Reshaping a minibinder for an Immunity protein 30 domain-containing protein

A glutamate projects from a helix of the target, an Immunity protein 30 domain-containing protein, with leucines and a lysine close by. Over this mixture of charged and oily side chains lies an 86-residue minibinder.

The target sequence is: MLTKDDMLVALHDAITEDQEFELADEIVDAMEASPQPFDLVAPILELIANHPEVDFGSPGELVHFVEKFYHQGYEDLLLESVLKSPTVHNIWMLHRCYNDNDPNLVRQIQTLVGELKKDKTLDSQVRSMIEDLTW

The starting binder sequence is: NSSPNEKQLIIIKLSEEEYEKLLKIFGGEEKEIDGLKVVLQEDKNVYLLKVYEIGEEEDEEKVFEKAEKVVEKVKKAIENGKLVEN

All structures and effects on binding are computed estimates, untested by experiment. Each variant changes the binder and is compared with the baseline, the best design up to that point.

Is p.Glu61Met predicted to strengthen or weaken binding? Neither; predicted binding stays about the same. Glu61, on the binder's second helix, only grazes the target's Arg107, and methionine finds no lasting contact. The lost negative charge seems to matter little, and the baseline stands.

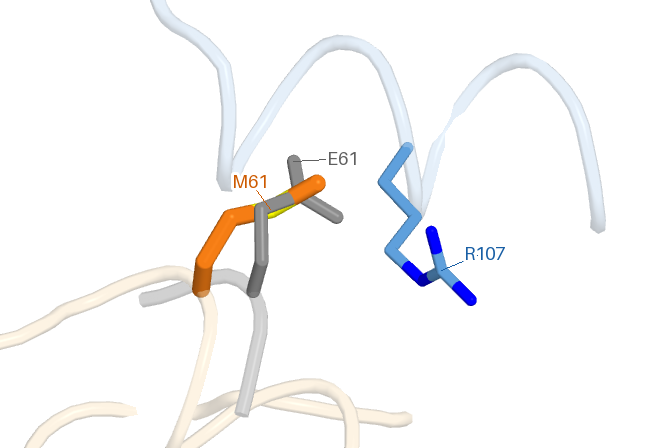
Close-up of p.Glu61Met near Arg107, with the old side chain grey, the new one orange and target residues blue. Here and below, any dashes link polar atoms that lie close in one sampled model; the discussion ignores those that don't recur across predictions.

Could you say whether p.Phe64Ala is a favourable change? Yes, it is predicted to be favourable, and it becomes the baseline. Both side chains rest against the target's Arg107 from the second helix. The contacts leave the gain unexplained, though a methyl group may fit more comfortably than a bulky ring.

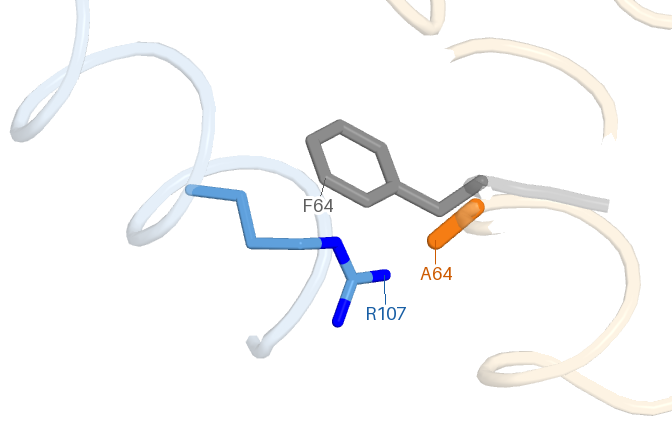
Close-up of p.Phe64Ala with the target's Arg107.

Does p.Ile11Gly make the binder stickier? No, it is predicted to be far less sticky. Ile11, on the first strand, nestles against the target's Leu79, Glu80 and Leu83; with glycine, no reliable bound arrangement emerges. Removing the side chain probably empties a hydrophobic contact and loosens the strand.

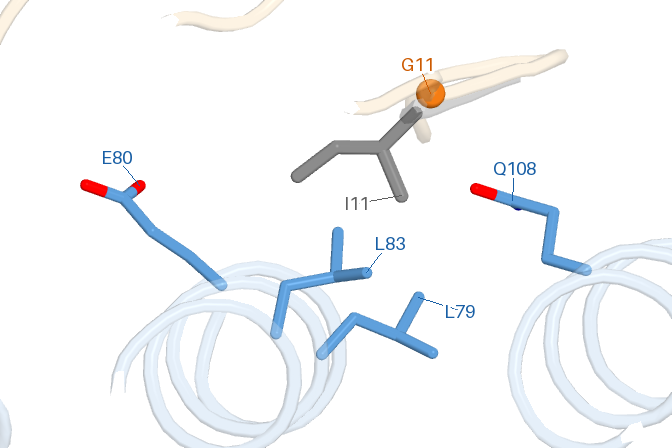
The p.Ile11Gly variant laid onto the earlier pose, with the target's Leu79, Glu80, Leu83 and Gln108.

Are p.Leu48Met and p.Glu60Ile together predicted to strengthen or weaken binding? They are predicted to strengthen it, and both join Ala64 in the baseline. On the fourth strand, Leu48 touches the target's Glu80, while flexible methionine also reaches Leu83. On the second helix, Glu60 gives up a salt bridge to the target's Arg107 and a hydrogen bond to the Asn104 backbone, and isoleucine lies against Asn104 instead.

Elsewhere, the binder's Leu9 gains a backbone hydrogen bond to Arg107, its Lys13 meets Leu83, and its Asp43 settles against the target's Lys84. A closer overall fit may outweigh the lost polar bonds, but neither change can claim the credit alone.

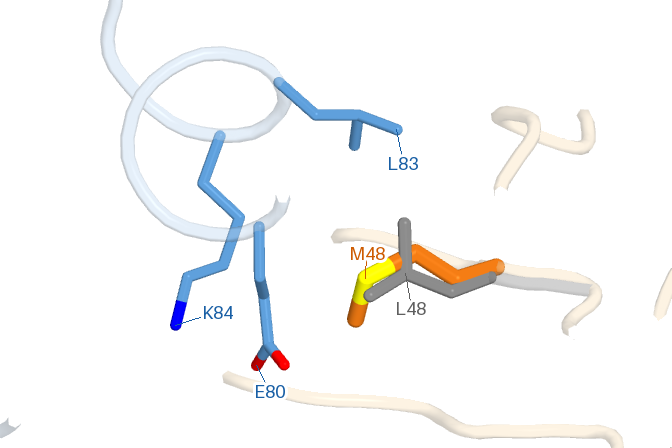
Close-up of p.Leu48Met with the target's Glu80, Leu83 and Lys84.

Would p.Gln41Ile with p.Asp43Asn be favourable? No, the prediction is strongly unfavourable. On the third strand, Gln41 hydrogen-bonds to the target's Glu80, and Asp43 forms a salt bridge with Lys84. Both replacements make only glancing contact. Neutralising Asp43 removes a like charge near Glu80, but that apparently cannot offset what the pair loses.

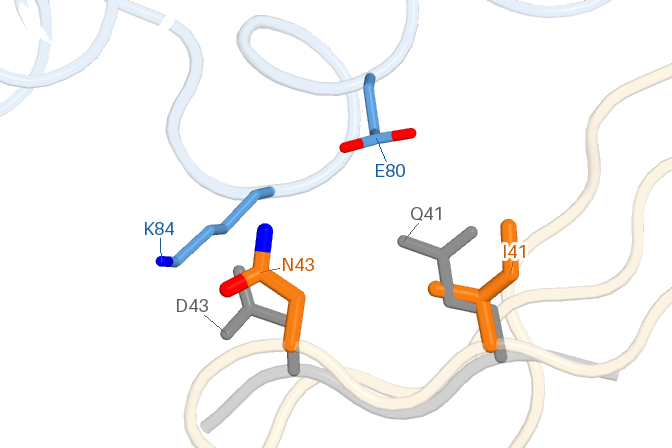
Close-up of p.Asp43Asn and p.Gln41Ile with the target's Glu80 and Lys84.

Do p.Gln8Leu and p.Leu9Ile make the binder stickier? No, far less sticky in the prediction. On the first strand, Leu8 retains glutamine's contact with the target's Asp76 and the backbone bonds to Asn104 and Gln108, but cannot make its side-chain hydrogen bond to Gln108. Ile9 keeps the backbone bond to Arg107, while the binder's Ile11 loses Leu79. Position 8 is the likelier cause, though the changes come together.

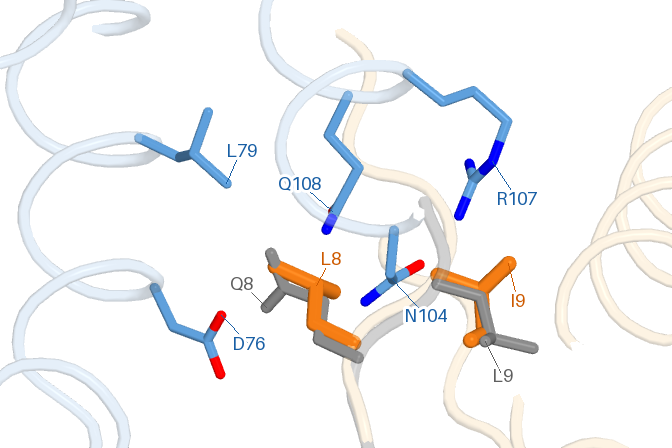
Close-up of p.Gln8Leu and p.Leu9Ile with the target's Asp76, Leu79, Asn104, Arg107 and Gln108.

Is p.Gln8His predicted to strengthen or weaken binding? It is predicted to weaken it. Histidine preserves glutamine's contacts, including the side-chain bond to the target's Gln108, and the binder's Met48 gains Lys84. Yet Ile11 again parts from the target's Leu79, suggesting that the ring disturbs the neighbouring fit.

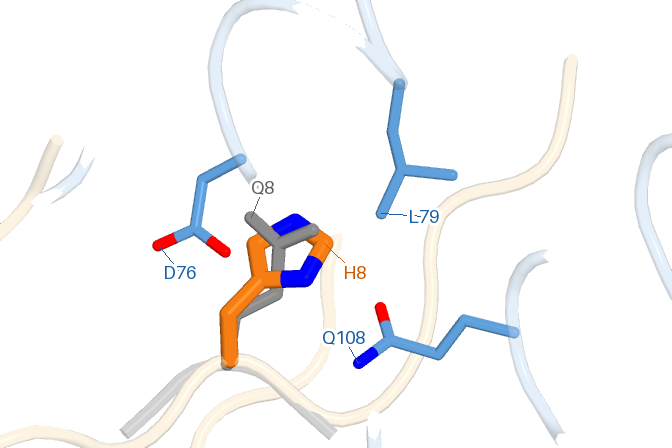
Close-up of p.Gln8His with the target's Asp76, Leu79 and Gln108.

Is p.Gln8Ser a favourable change? No, it is predicted to be very unfavourable. Serine hydrogen-bonds to the target's Asp76 and Gln108 but lacks glutamine's packing against Asp76. The binder's Lys7 trades Asn104 for a salt bridge to Asp102, and its Lys50 leans on Glu80, while its Ile11 loses Leu83 and its Gln41 loses the Glu80 bond. Glutamine's length and shape evidently matter alongside its polarity.

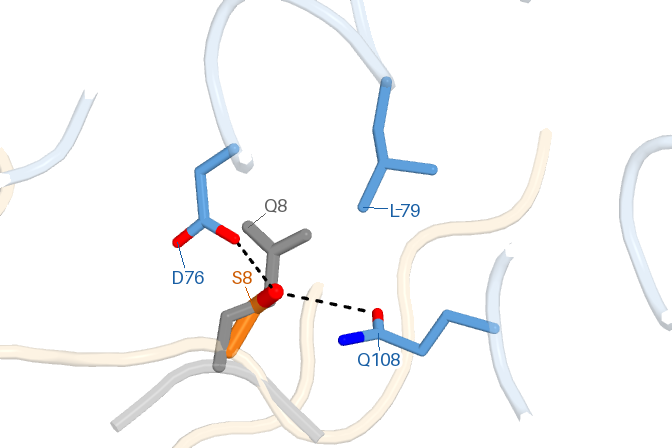
Close-up of p.Gln8Ser with the target's Asp76, Leu79 and Gln108.

Does p.Met48Asn with p.Ile60His make the binder stickier? No, it is expected to be much less sticky. Met48 covers the target's Glu80 and Leu83, and Ile60 meets Asn104; the variant cannot be placed on the target with confidence. Both positions exchange nonpolar side chains for polar ones, and either could be responsible.

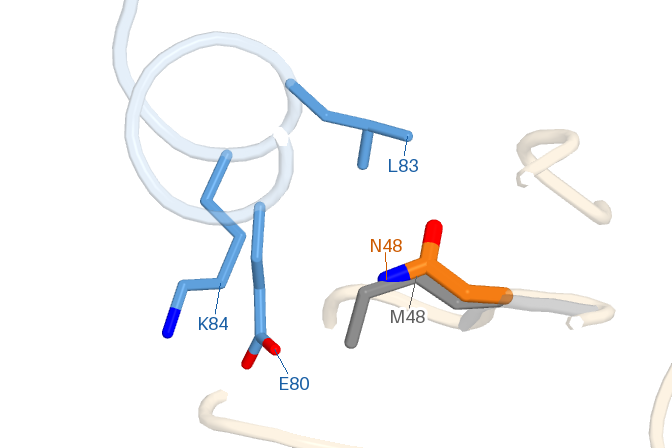
The p.Met48Asn change, with the variant laid onto the earlier pose beside the target's Glu80, Leu83 and Lys84.

Is p.Ile12Leu predicted to strengthen or weaken binding? Neither; the prediction hardly moves, and the baseline stays. Both isomers merely brush the target's Leu83 and Thr111 from the first strand, so their different branching probably has little to act on.

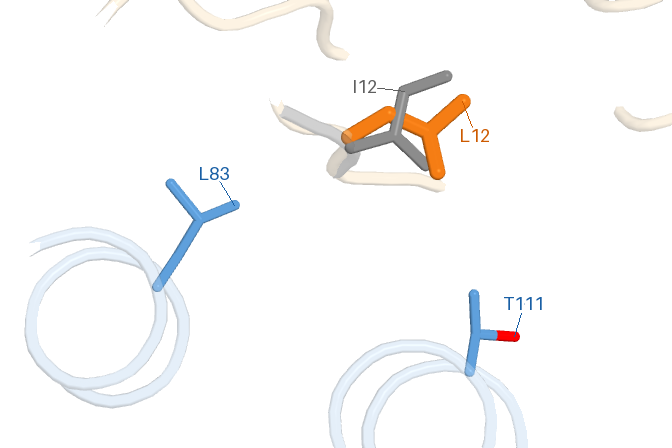
Close-up of p.Ile12Leu with the target's Leu83 and Thr111.

Could you say whether p.Asp43Gln with p.Ile60Leu is favourable? No, the pair is predicted to be unfavourable. Gln43 replaces aspartate's packing and salt bridge at the target's Lys84 with a hydrogen bond. Leu60 keeps Asn104 and adds the target's Pro103. Losing the charge pair is a plausible cause, although it is not isolated.

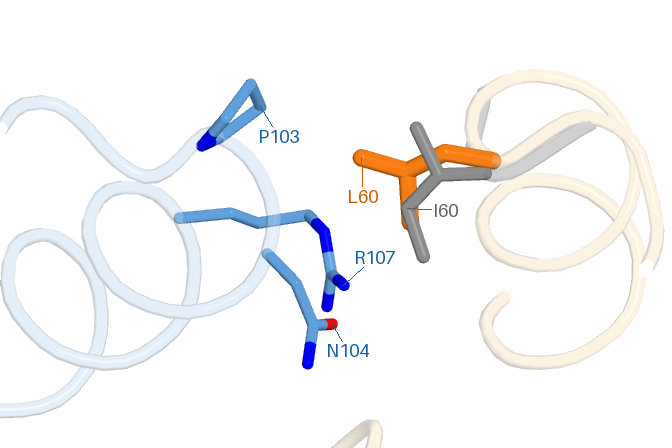
Close-up of p.Ile60Leu with the target's Pro103, Asn104 and Arg107.

Do p.Lys44Pro and p.Met48Ile make the binder stickier? No, about equally sticky by prediction, so neither is kept. Proline removes the salt bridge from a binder loop to the target's Glu46. Ile48 holds on to Glu80 and Leu83 and adds Lys84. Either the bridge contributes little or the two effects cancel.

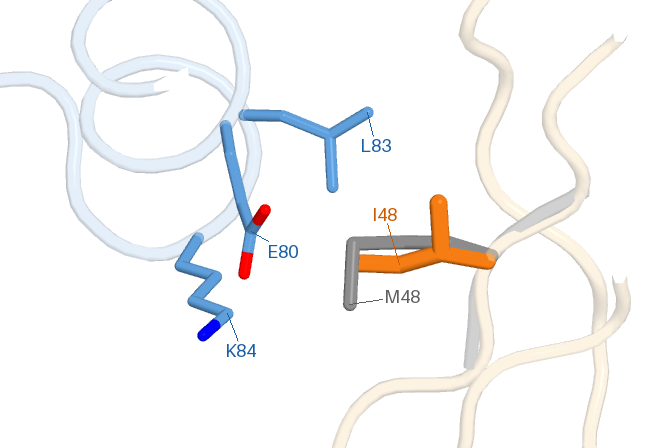
Close-up of p.Met48Ile with the target's Glu80, Leu83 and Lys84.

Are p.Leu9Phe and p.Ile12Ala predicted to strengthen or weaken binding? Neither; predicted binding is much as before, and the baseline holds. Phe9 keeps the backbone bond to the target's Arg107 and adds contact with Asn104, while Ala12 only skims Leu83. A backbone bond needs no particular side chain, which may explain the tolerance at position 9.

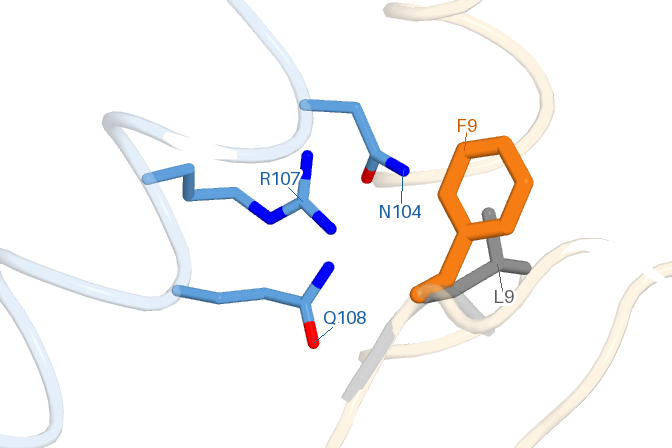
Close-up of p.Leu9Phe with the target's Asn104, Arg107 and Gln108.

Is p.Lys7Thr a favourable change? It is predicted to be neutral and is not carried forward. Lys7, on the first strand, lies against the target's Asn104, which the shorter threonine scarcely reaches. That contact appears dispensable.

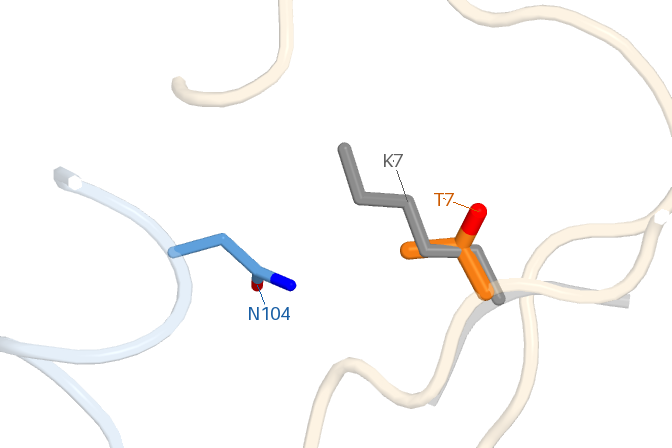
Close-up of p.Lys7Thr with the target's Asn104.

Does p.Leu9Met with p.Lys44Glu make the binder stickier? No, it is modelled as about equally sticky, leaving the baseline in place. Met9 retains the backbone bond to the target's Arg107 and adds Asn104. Glu44 turns the salt bridge with the target's Glu46 into a meeting of like charges. Tolerance of this reversal again suggests a minor role for the bridge, unless Met9 compensates.

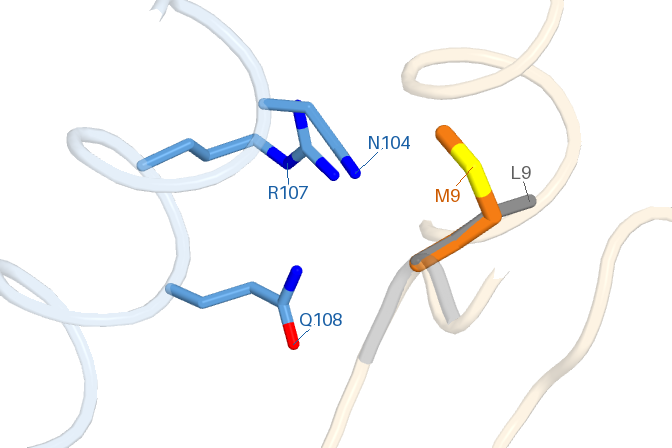
Close-up of p.Leu9Met with the target's Asn104, Arg107 and Gln108.

Are p.Leu9Tyr and p.Met48Tyr predicted to strengthen or weaken binding? They are predicted to weaken it. Tyr9 keeps the backbone bond to the target's Arg107 and adds Asn104, and Tyr48 still meets Glu80 and Leu83. However, the binder's Lys13 loses Leu83 and its Asp43 no longer rests against Lys84. Since an earlier pair tolerates Phe9, crowding by Tyr48 is the likelier explanation.

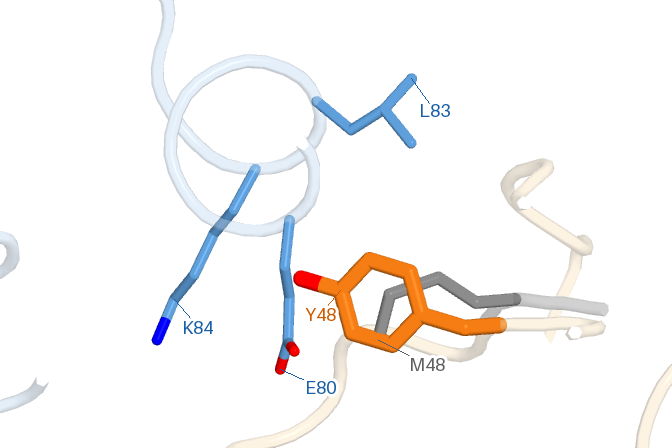
Close-up of p.Met48Tyr with the target's Glu80, Leu83 and Lys84.

Would p.Ile12Asn be favourable? The prediction is neither favourable nor harmful, so isoleucine stays. Asparagine makes the same faint contact with the target's Leu83 and Thr111. Accepting a polar side chain fits a position at the rim of the interface.

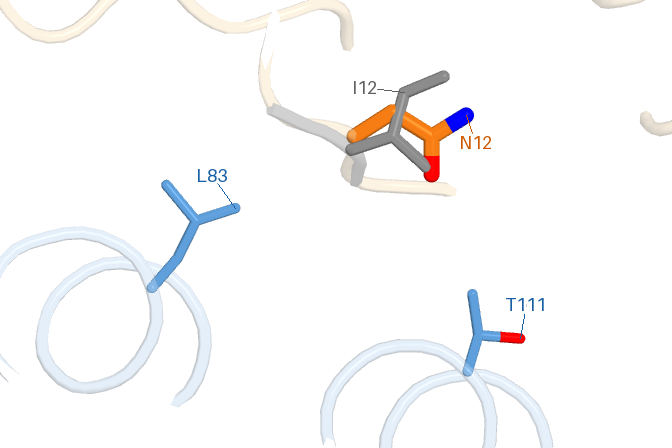
Close-up of p.Ile12Asn with the target's Leu83 and Thr111.

Does p.Gln41Asn make the binder stickier? No, predicted stickiness is about equal, and the baseline remains. The shorter amide loses the hydrogen bond to the target's Glu80, and the binder's Lys7 slips off Asn104. That bond thus seems expendable, which points to Asn43, or to isoleucine itself at position 41, as the trouble in that earlier pair.

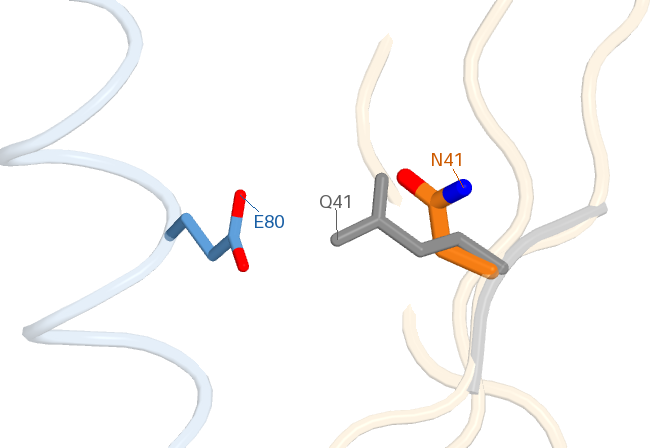
Close-up of p.Gln41Asn with the target's Glu80.

Are p.Leu9Thr and p.Val46Asp predicted to strengthen or weaken binding? They are predicted to weaken it greatly. Leu9 bonds through its backbone to the target's Arg107, and Val46, on the fourth strand, sits against Lys84; the variant yields no trustworthy complex. Aspartate may suit the strand and the lysine's hydrocarbon stem poorly, but a cost from Thr9 cannot be excluded.

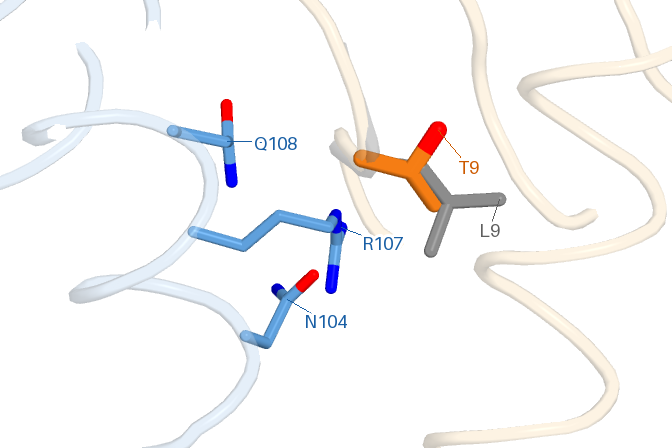
The p.Leu9Thr change, with the variant laid onto the earlier pose beside the target's Asn104, Arg107 and Gln108.

Which design comes out best? The one combining p.Leu48Met, p.Glu60Ile and p.Phe64Ala, which has a confidently modelled interface and is predicted to bind far better than the start.

Its sequence is: NSSPNEKQLIIIKLSEEEYEKLLKIFGGEEKEIDGLKVVLQEDKNVYMLKVYEIGEEEDIEKVAEKAEKVVEKVKKAIENGKLVEN

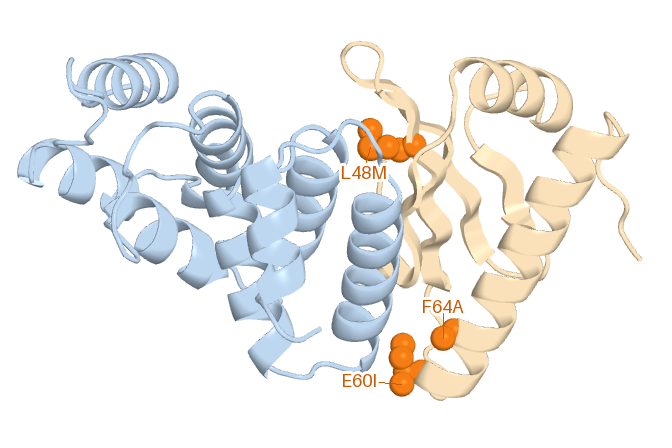
The whole final complex, with the target pale blue, the binder pale orange and side chains that differ from the start as orange spheres.

What does this target want from a binder? The predictions favour a first strand with glutamine at position 8, fitted to the target's Asp76 and Gln108, and a hydrophobic side chain such as isoleucine at 11, against Leu79, Glu80 and Leu83. Backbone bonds from positions 8 and 9 reach the target's Asn104, Gln108 and Arg107. On the second helix, small alanine at 64 is favoured beside Arg107.

Paired changes suggest, less certainly, methionine or isoleucine at binder position 48 over the target's Leu83, isoleucine at 60 against Asn104, and aspartate at 43 with valine at 46 beside Lys84. Binder positions 7, 12, 44 and 61 look forgiving. The predictions argue against replacing Gln8 or stripping away the side chain of Ile11 and, more tentatively, against neutralising Asp43, charging position 46, or placing a polar or bulky aromatic side chain at 48.